Student: The target is the SSCRP protein from leotiomyceta: MKTFTITTSLALLVATISAAPSSKRQFDVSVTFNGADGASYFQAFPADDSVQPITNPLSVSSISSPGGGFCSFFGADGSETVVIGDETSIVAPPQVQVSGSCQTE

The starting nanobody is: DVQLQESGGGLVQAGGSLRLSCAASGSISLYTVSGWWRQAPGKEREFVARIERDIPPRLADSVKGRFTISIDSAENTLALQMNRLKPEDTAVYYCFAVQGRKYWGQGTQVTVSS

Predicted complex (target, then binder):
């Protein structure tokens, strides 16, 4: 349930609120980056849409998530790969990944 | 900033059809990835469909065979054709696009009466 409380506004203002949700939910999306010949690495991304660096030099051909996230990943050669929920998405062409971000599904 | 704008929602009887449209500003490519999510009252949001260049679209199992997703490149619009609608399809439908960041529309209400 999403509830927003509006307080204040003024100038007309008064009645504006932003109810920020009262706490920031912190949840990590576990992501597997797959390369050739069975090579892979794993990295967790907070589900707050913050951009996180990726420093592993493996050339990545696909990216897998077990679910819970809506993620995007940016490659050194300009790829942008999107993984929504429990899926594997292809990196085309295969390349090193340099950053990624996830939000909640 | 309204970068994506949905239209085409409304009230329809079960078994009927609706076509949703999502107009994207010309700076947003729908071909990187775009698609639709929905949220029914009291439920978590649910993936509906995605489309991207040169890859067959992916649809959620609950709508496969009834919904079709497409892009009109001349109009820079994303469409969701919804056939054989059921009361369970009642929700706010949001379009999304990803290009550098994630973009969301404001949502359009679909209500399916029995």
């Amino acid at each position: 349930m999403k509830t927003f409380t509006i307080t204040t506004s003024l100038a007309l203002l008064v009645a504006t609120i932003s109810a920020a949700p009262s706490s920031k939910r912190q949840f990590d999306v576990s992501v597997t980056f797959n390369g050739a010949d069975g090579a892979s690495y794993f990295q967790a991304f907070p589900a707050d849409d913050s951009v996180q660096p990726i420093t592993n030099p493996l050339s990545v051909s696909s990216i897998s998530s077990p679910g819970g996230g809506f993620c995007s990943f940016f490659g050194a050669d300009g790829s942008e790969t999107v993984v929504i929920g429990d899926e594997t998405s292809i990196v085309a062409p295969p390349q090193v990944q340099v950053s990624g971000s996830c939000q909640t599904e | 900033d309204v970068q994506l704008q949905e239209s085409g929602g409304g009230l329809v009887q079960a078994g009927g059809s609706l076509r949703l449209s999502c107009a994207a500003s010309g700076s947003i490519s729908l071909y990187t990835v775009s698609g639709w999510w929905r949220q029914a009252p009291g439920k978590e949001r649910e993936f509906v469909a995605r489309i991207e260049r040169d890859i067959p679209p992916r649809l959620a199992d609950s709508v496969k065979g009834r919904f079709t997703i497409s892009i009109d490149s001349a109009e820079n619009t994303l469409a969701l054709q919804m056939n054989r609608l059921k009361p369970e399809d009642t929700a706010v439908y949001y379009c999304f696009a990803v290009q550098g960041r994630k973009y969301w529309g404001q949502g359009t209400q679909v209500t399916v009466s029995s």

Tutor: Everything said here about structures and binding comes from a computer model, not from laboratory measurement.

Student: Numbering each chain sequentially, does the nanobody's Thr32Val + Glu52Lys improve, impair or maintain binding?

Tutor: It likely impairs it. In CDR1, Val32 loses threonine's contact with target Glu80. In CDR2, Glu52 had no steady partner, whereas Lys52 forms a salt bridge with target Glu87 and hydrogen bonds to Ser89 and the Val82 backbone. But the pose shifts: binder Arg58 gains target Glu105 while binder Lys102 leaves Cys71. Attractive new contacts need not add up to a gain, and the starting design remains the template.

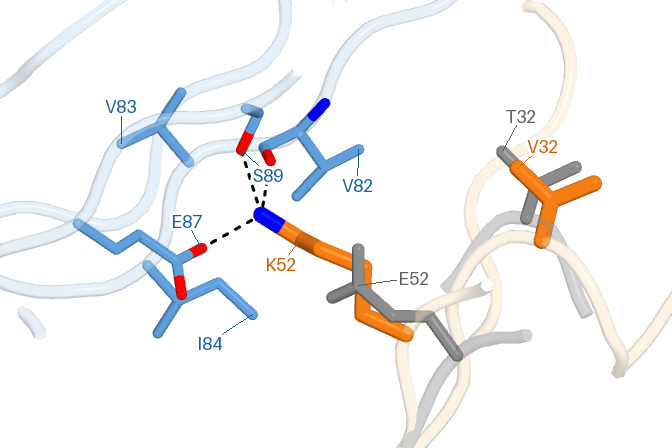
Glu52Lys + Thr32Val near target Val82, Glu87 and Ser89, with old side chains gray, new ones orange and target residues blue. Each close-up shows one of several predicted models, with close polar atoms joined by dashes; the discussion ignores those that don't recur across predictions.

Student: What is expected of Arg50His + Phe96Glu relative to the template?

Tutor: Binding is likely much impaired, and the model cannot place the mutant reliably. Arg50 in CDR2 bonded to the target's Glu87 and Val82 backbone, while Phe96 in CDR3 lay against its Phe70 and Ile84. Histidine is shorter and mostly neutral, and glutamate brings charge to a greasy patch, so either could be responsible.

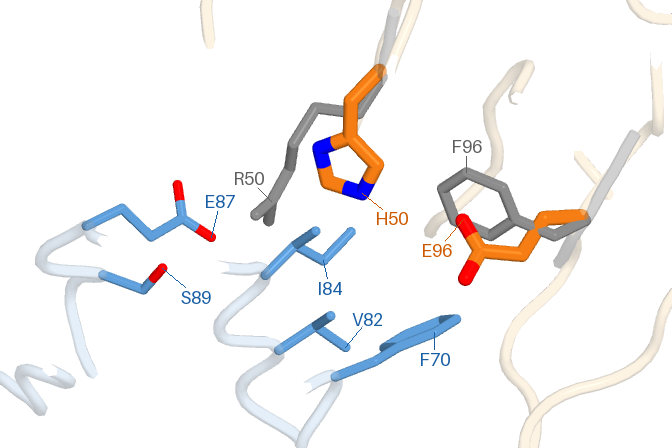
Arg50His + Phe96Glu overlaid on the template's pose, near target Phe70, Ile84 and Glu87.

Student: Is Phe96Ile + Arg101Lys a stronger or weaker binder?

Tutor: Weaker, by prediction. Ile96 keeps target Phe70 but loses Ile84, and Lys101 in CDR3 gives up arginine's faint contact with target Glu80. In the framework, Arg45 also loses a hydrogen bond to target Thr104, and Trp104 leaves Phe70. The loosening thus extends beyond the changed residues.

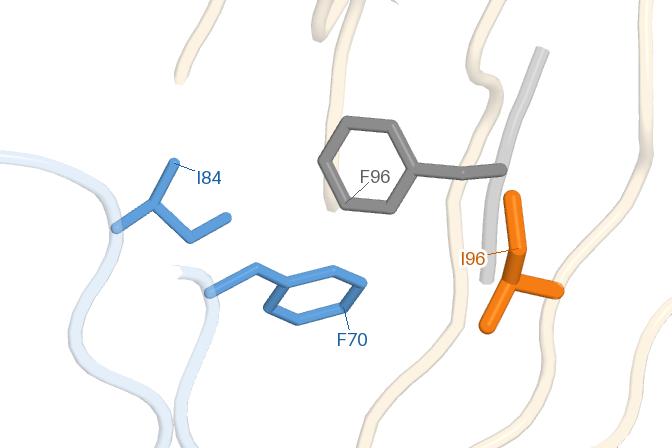
Phe96Ile beside target Phe70 and Ile84.

Student: Does Gln99Gly + Lys102Arg retain, exceed or fall short of the template's binding?

Tutor: It is predicted to fall far short, with no dependable pose. Gln99 only grazed target Glu80, but its CDR3 neighbour Lys102 paired with target Asp49, hydrogen bonded to Ser101 and lay along Phe70, Cys71 and Gln103. Arginine's broader tip may fit poorly, or glycine may slacken the loop.

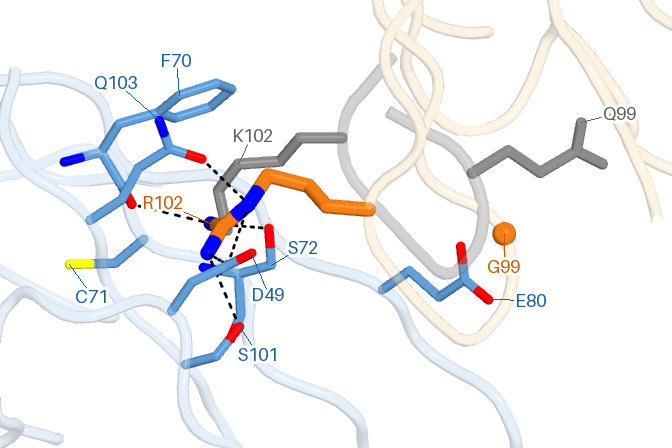
Lys102Arg + Gln99Gly near target Asp49, Phe70, Glu80 and Ser101.

Student: Does binding rise after Arg58Asn + Lys102Tyr?

Tutor: No, predicted binding falls sharply, and the placement becomes uncertain. Arg58 in CDR2 bonded to the target's Glu87 and Ile84 backbone. Neither neutral replacement can form a salt bridge, which plausibly weakens the hold on both Glu87 and Asp49.

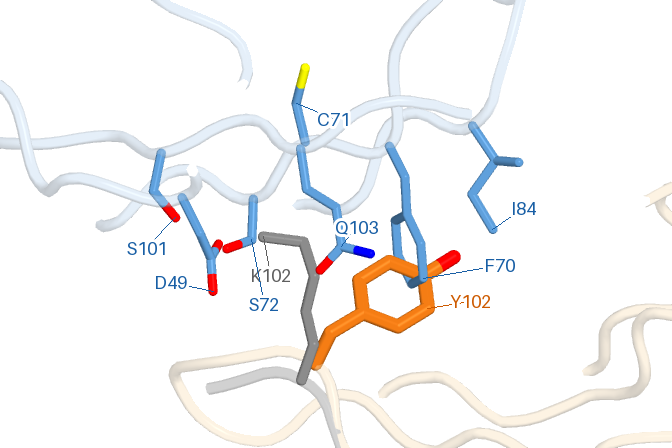
Lys102Tyr overlaid on the template's pose, near target Asp49, Phe70 and Ser101.

Student: How would you estimate the effect of Arg50Tyr + Lys102Gln?

Tutor: It likely impairs binding severely, and no trustworthy pose emerges. Both new side chains can hydrogen bond, but they lack the positive charges that met target Glu87 and Asp49. Polarity alone seems insufficient at one or both sites.

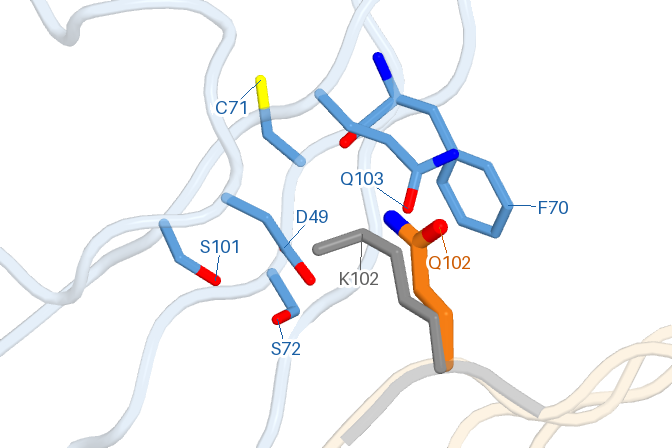
Lys102Gln overlaid on the template's pose, near target Asp49, Ser101 and Gln103.

Student: What is the expected outcome of Glu52Lys + Phe96Ser?

Tutor: Binding is likely much improved, and this becomes the template. Lys52 again reaches the target's Glu87, Ser89 and Val82 backbone, replacing an acid that may have repelled Glu87. Binder Arg58 switches from Glu87 to Glu105, which framework Phe47 now also touches, while Thr32 leaves Glu80. Ser96 loses target Ile84 and only brushes Phe70. Since Lys52 also appeared in a weaker mutant, it cannot take sole credit; perhaps the smaller residue at 96 lets this arrangement settle.

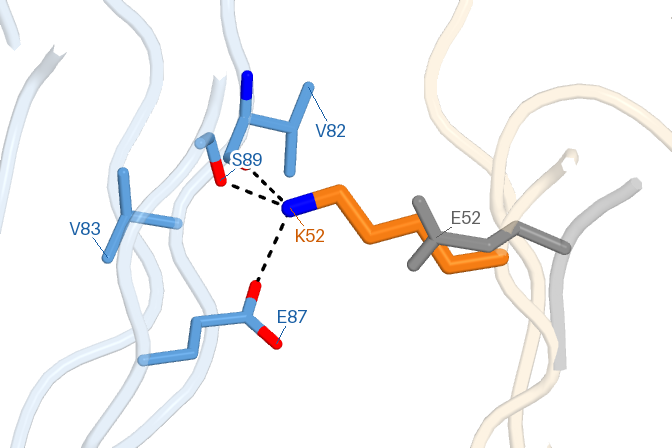
Glu52Lys near target Val82, Glu87 and Ser89, with the old binder overlaid on the new pose.

Student: Is Arg58His + Lys102Ser stronger or weaker than this template?

Tutor: Far weaker in the model, which finds no convincing placement. Arg58 held the target's Glu105 and Ile84 backbone, and Lys102 reached across Phe70 to Asp49. The shorter replacements probably lack both the reach and the charge.

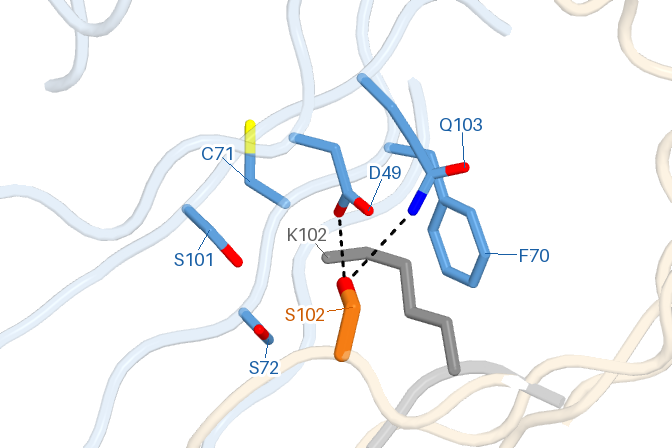
Lys102Ser near target Asp49, Phe70 and Ser101.

Student: Does Lys52Phe + Arg58Trp match, exceed or fall short of the template?

Tutor: It is expected to fall far short, with its pose unresolved. Aromatic rings cannot replace the salt bridges to target Glu87 and Glu105, and phenylalanine cannot supply lysine's hydrogen bonds to Ser89 and Val82. This acidic edge seems to suit charge better than bulk.

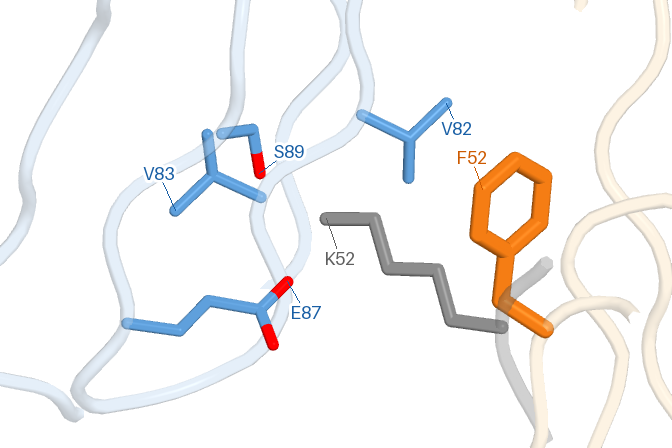
Lys52Phe overlaid on the template's pose, near target Val82, Glu87 and Ser89.

Student: Does binding go up with Arg50Lys + Ser96Lys?

Tutor: No, it drops steeply in the prediction, leaving no reliable pose. In this template Arg50 rests against target Ile84 and pairs with Glu87. Lysine keeps the charge but lacks the flat, branched tip. Meanwhile, Lys96 puts a long, charged chain where serine just grazed target Phe70, which could also be costly.

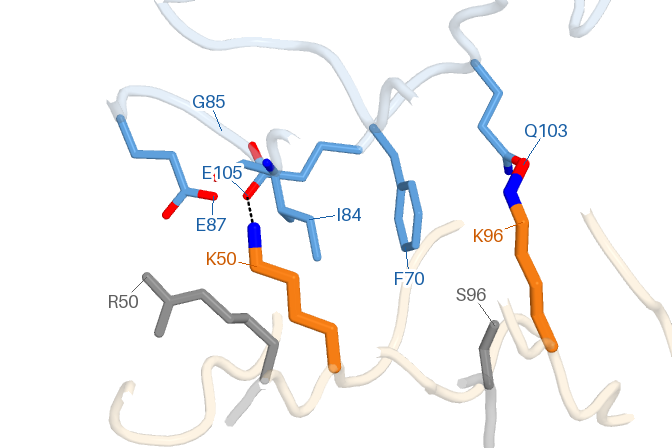
Arg50Lys + Ser96Lys near target Phe70, Ile84 and Glu87.

Student: Would Arg58Trp + Lys102Phe help, hurt or maintain binding?

Tutor: It likely hurts greatly, and the model cannot settle on a placement. A ring at 102 might seem a good partner for target Phe70, but this mutant gives up the charges facing Asp49 and Glu105, and added hydrophobic surface apparently does not compensate.

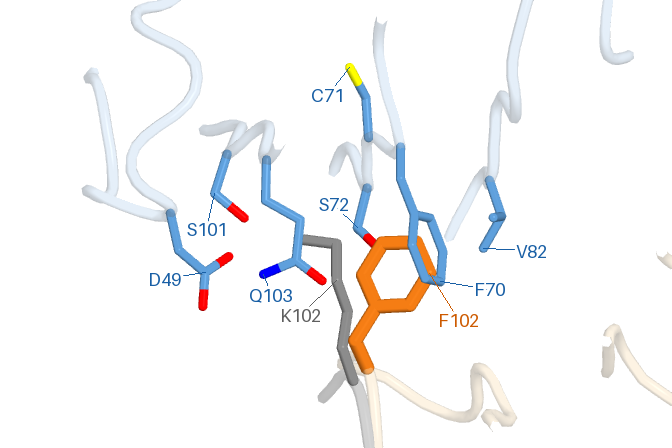
Lys102Phe overlaid on the template's pose, near target Asp49, Phe70 and Gln103.

Student: What should we expect from Arg50Lys + Arg101Leu?

Tutor: Binding is likely far worse than the template's, again without a credible pose. Arg101 had only marginal contact with target Glu80, so suspicion falls on losing Arg50's fit against Ile84 and Glu87. Still, leucine removes a charge near an acid and could disturb CDR3.

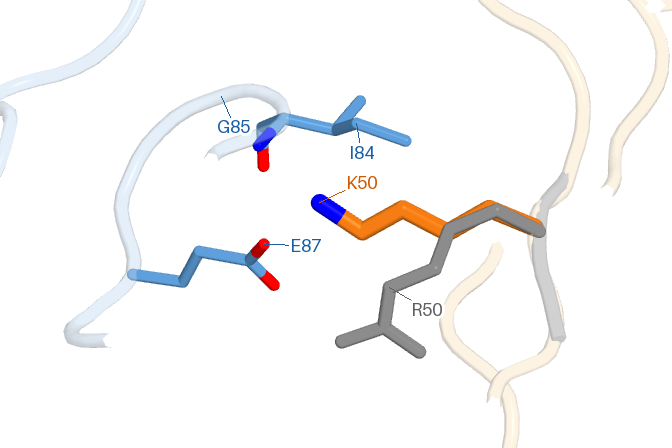
Arg50Lys overlaid on the template's pose, near target Ile84, Gly85 and Glu87.

Student: Is Thr32Val + Ser34Val stronger or weaker?

Tutor: Stronger, as modelled, and it becomes the template. Thr32 had no steady contact here, whereas Val32 rests against target Glu80 and Val82. A methyl in place of a hydroxyl plausibly suits Val82. Position 34, also in CDR1, has no lasting contact before or after, though it might shape the loop. Lys52 lies less closely against Glu87 but keeps its salt bridge. Thr32Val was earlier part of a loss, so its value may depend on its surroundings.

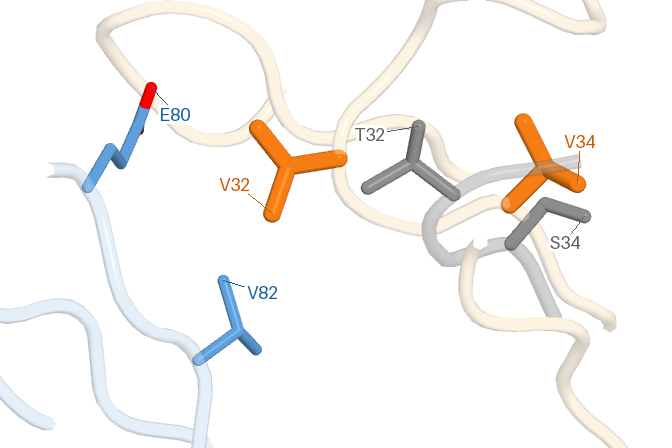
Thr32Val + Ser34Val near target Glu80 and Val82.

Student: Does Arg50Gly + Lys102Thr retain, exceed or fall short of that binding?

Tutor: It falls far short in the prediction, and its placement is unclear. Glycine leaves no side chain to meet target Ile84 and Glu87, while threonine is neutral and probably too short to span Phe70, Ser101 and Asp49.

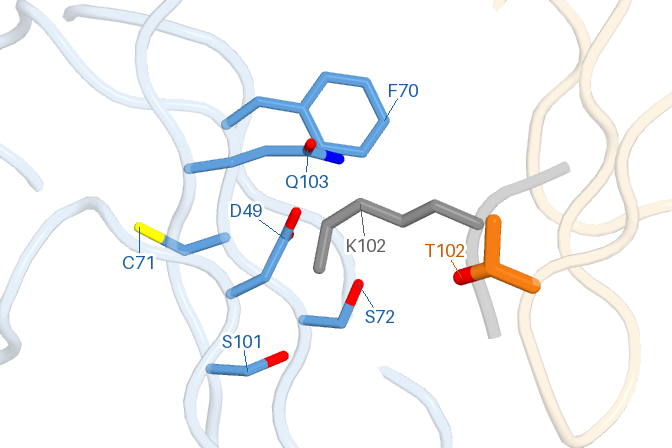
Lys102Thr near target Asp49, Phe70 and Ser101.

Student: Does binding rise after Tyr31Met + Val33Ala?

Tutor: Yes, predicted binding rises, and both CDR1 changes join the template. Neither tyrosine nor methionine at 31 steadily touches the target, and Ala33 keeps valine's contact with target Val82. A small side chain seems sufficient there, but the contacts don't explain the gain.

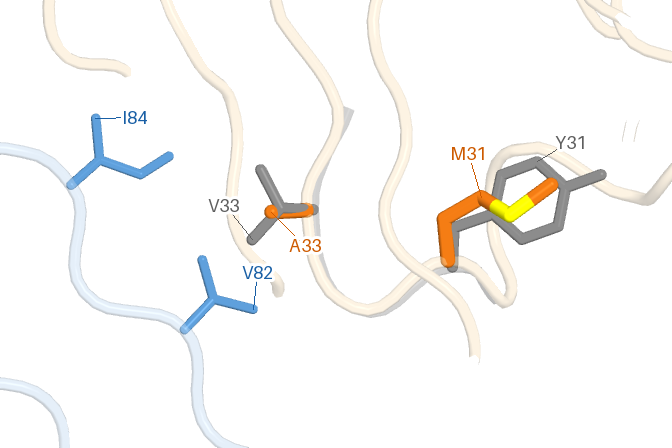
Val33Ala + Tyr31Met near target Val82 and Ile84.

Student: Does Val32Thr + Lys52Glu improve, impair or maintain binding?

Tutor: It likely impairs it greatly, with no well-defined pose. These reversions make position 32 more polar beside target Val82 and put an acid where lysine bonded to Glu87, Ser89 and the Val82 backbone. Charge repulsion is a plausible cause, although the starting design held a pose with both residues.

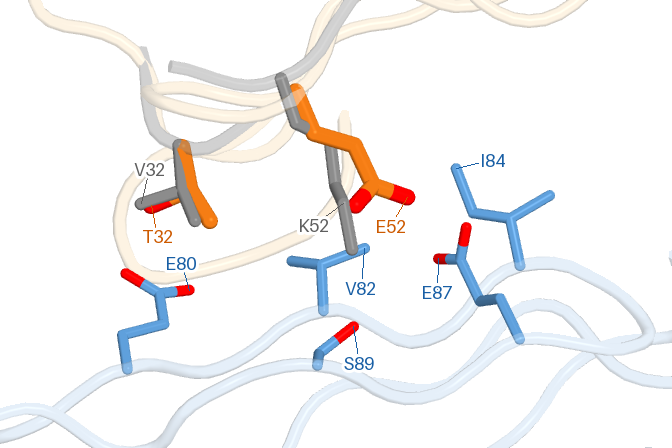
Lys52Glu + Val32Thr overlaid on the template's pose, near target Glu80, Val82, Glu87 and Ser89.

Student: What is expected of Ser96Phe + Lys102Arg?

Tutor: Binding is likely much impaired, although the mutant has a defined pose. Phe96 regains target Phe70 and Ile84. Arg102 keeps Asp49, Phe70, Ser101 and Gln103 and adds hydrogen bonds to Ser72 and Gln103, but loses Cys71 and the Ser101 backbone. Binder Phe47 also leaves Glu105. The bulkier pair may disturb the fit, though the contacts alone don't explain so large a drop.

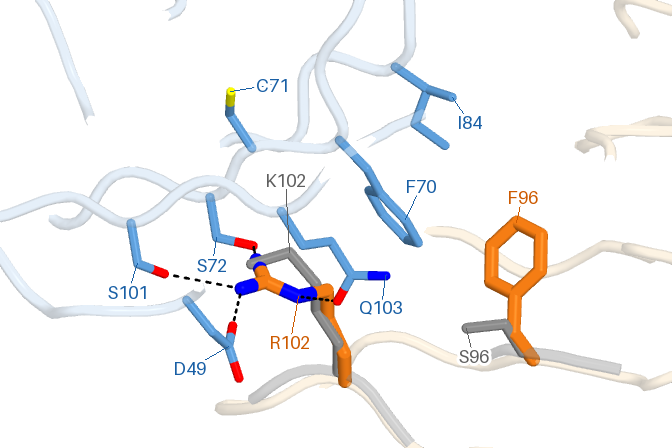
Lys102Arg + Ser96Phe near target Asp49, Phe70, Ser72 and Ile84.

Student: Which design is best overall?

Tutor: The one carrying Tyr31Met + Thr32Val + Val33Ala + Ser34Val + Glu52Lys + Phe96Ser. It is predicted to bind far better than the start, with a confidently modelled interface.

Its sequence is: DVQLQESGGGLVQAGGSLRLSCAASGSISLMVAVGWWRQAPGKEREFVARIKRDIPPRLADSVKGRFTISIDSAENTLALQMNRLKPEDTAVYYCSAVQGRKYWGQGTQVTVSS

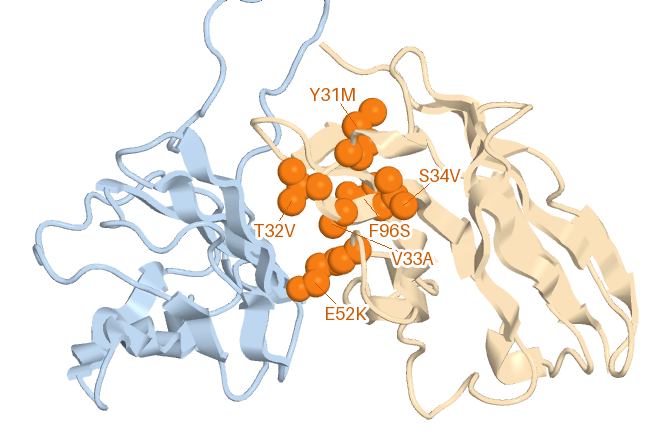
The final complex, with the target pale blue, the binder pale orange and side chains that differ from the start as orange spheres.

Student: What does this target want from a binder?

Tutor: The predictions favor hydrophobic cover for its strand residues Phe70, Val82 and Ile84, flanked by positive charges for its acids. The binder's Trp37, Phe47, Val98 and Trp104 supply that cover, with compact Val32 and Ala33 against Val82, while the Gly100 backbone bonds to target Glu80.

They also favor long, basic side chains: Arg50 and Lys52 for target Glu87, Arg58 for Glu105, and Lys102 for Asp49 and the surface around Phe70 and Ser101. At binder position 96, small serine does well alongside Lys52.

They disfavor charge at 96, a return to acid at 52, and replacing Arg50, Arg58 or Lys102, even where the replacement keeps the charge. Because every change came paired with another, these preferences are inferred from patterns across mutants.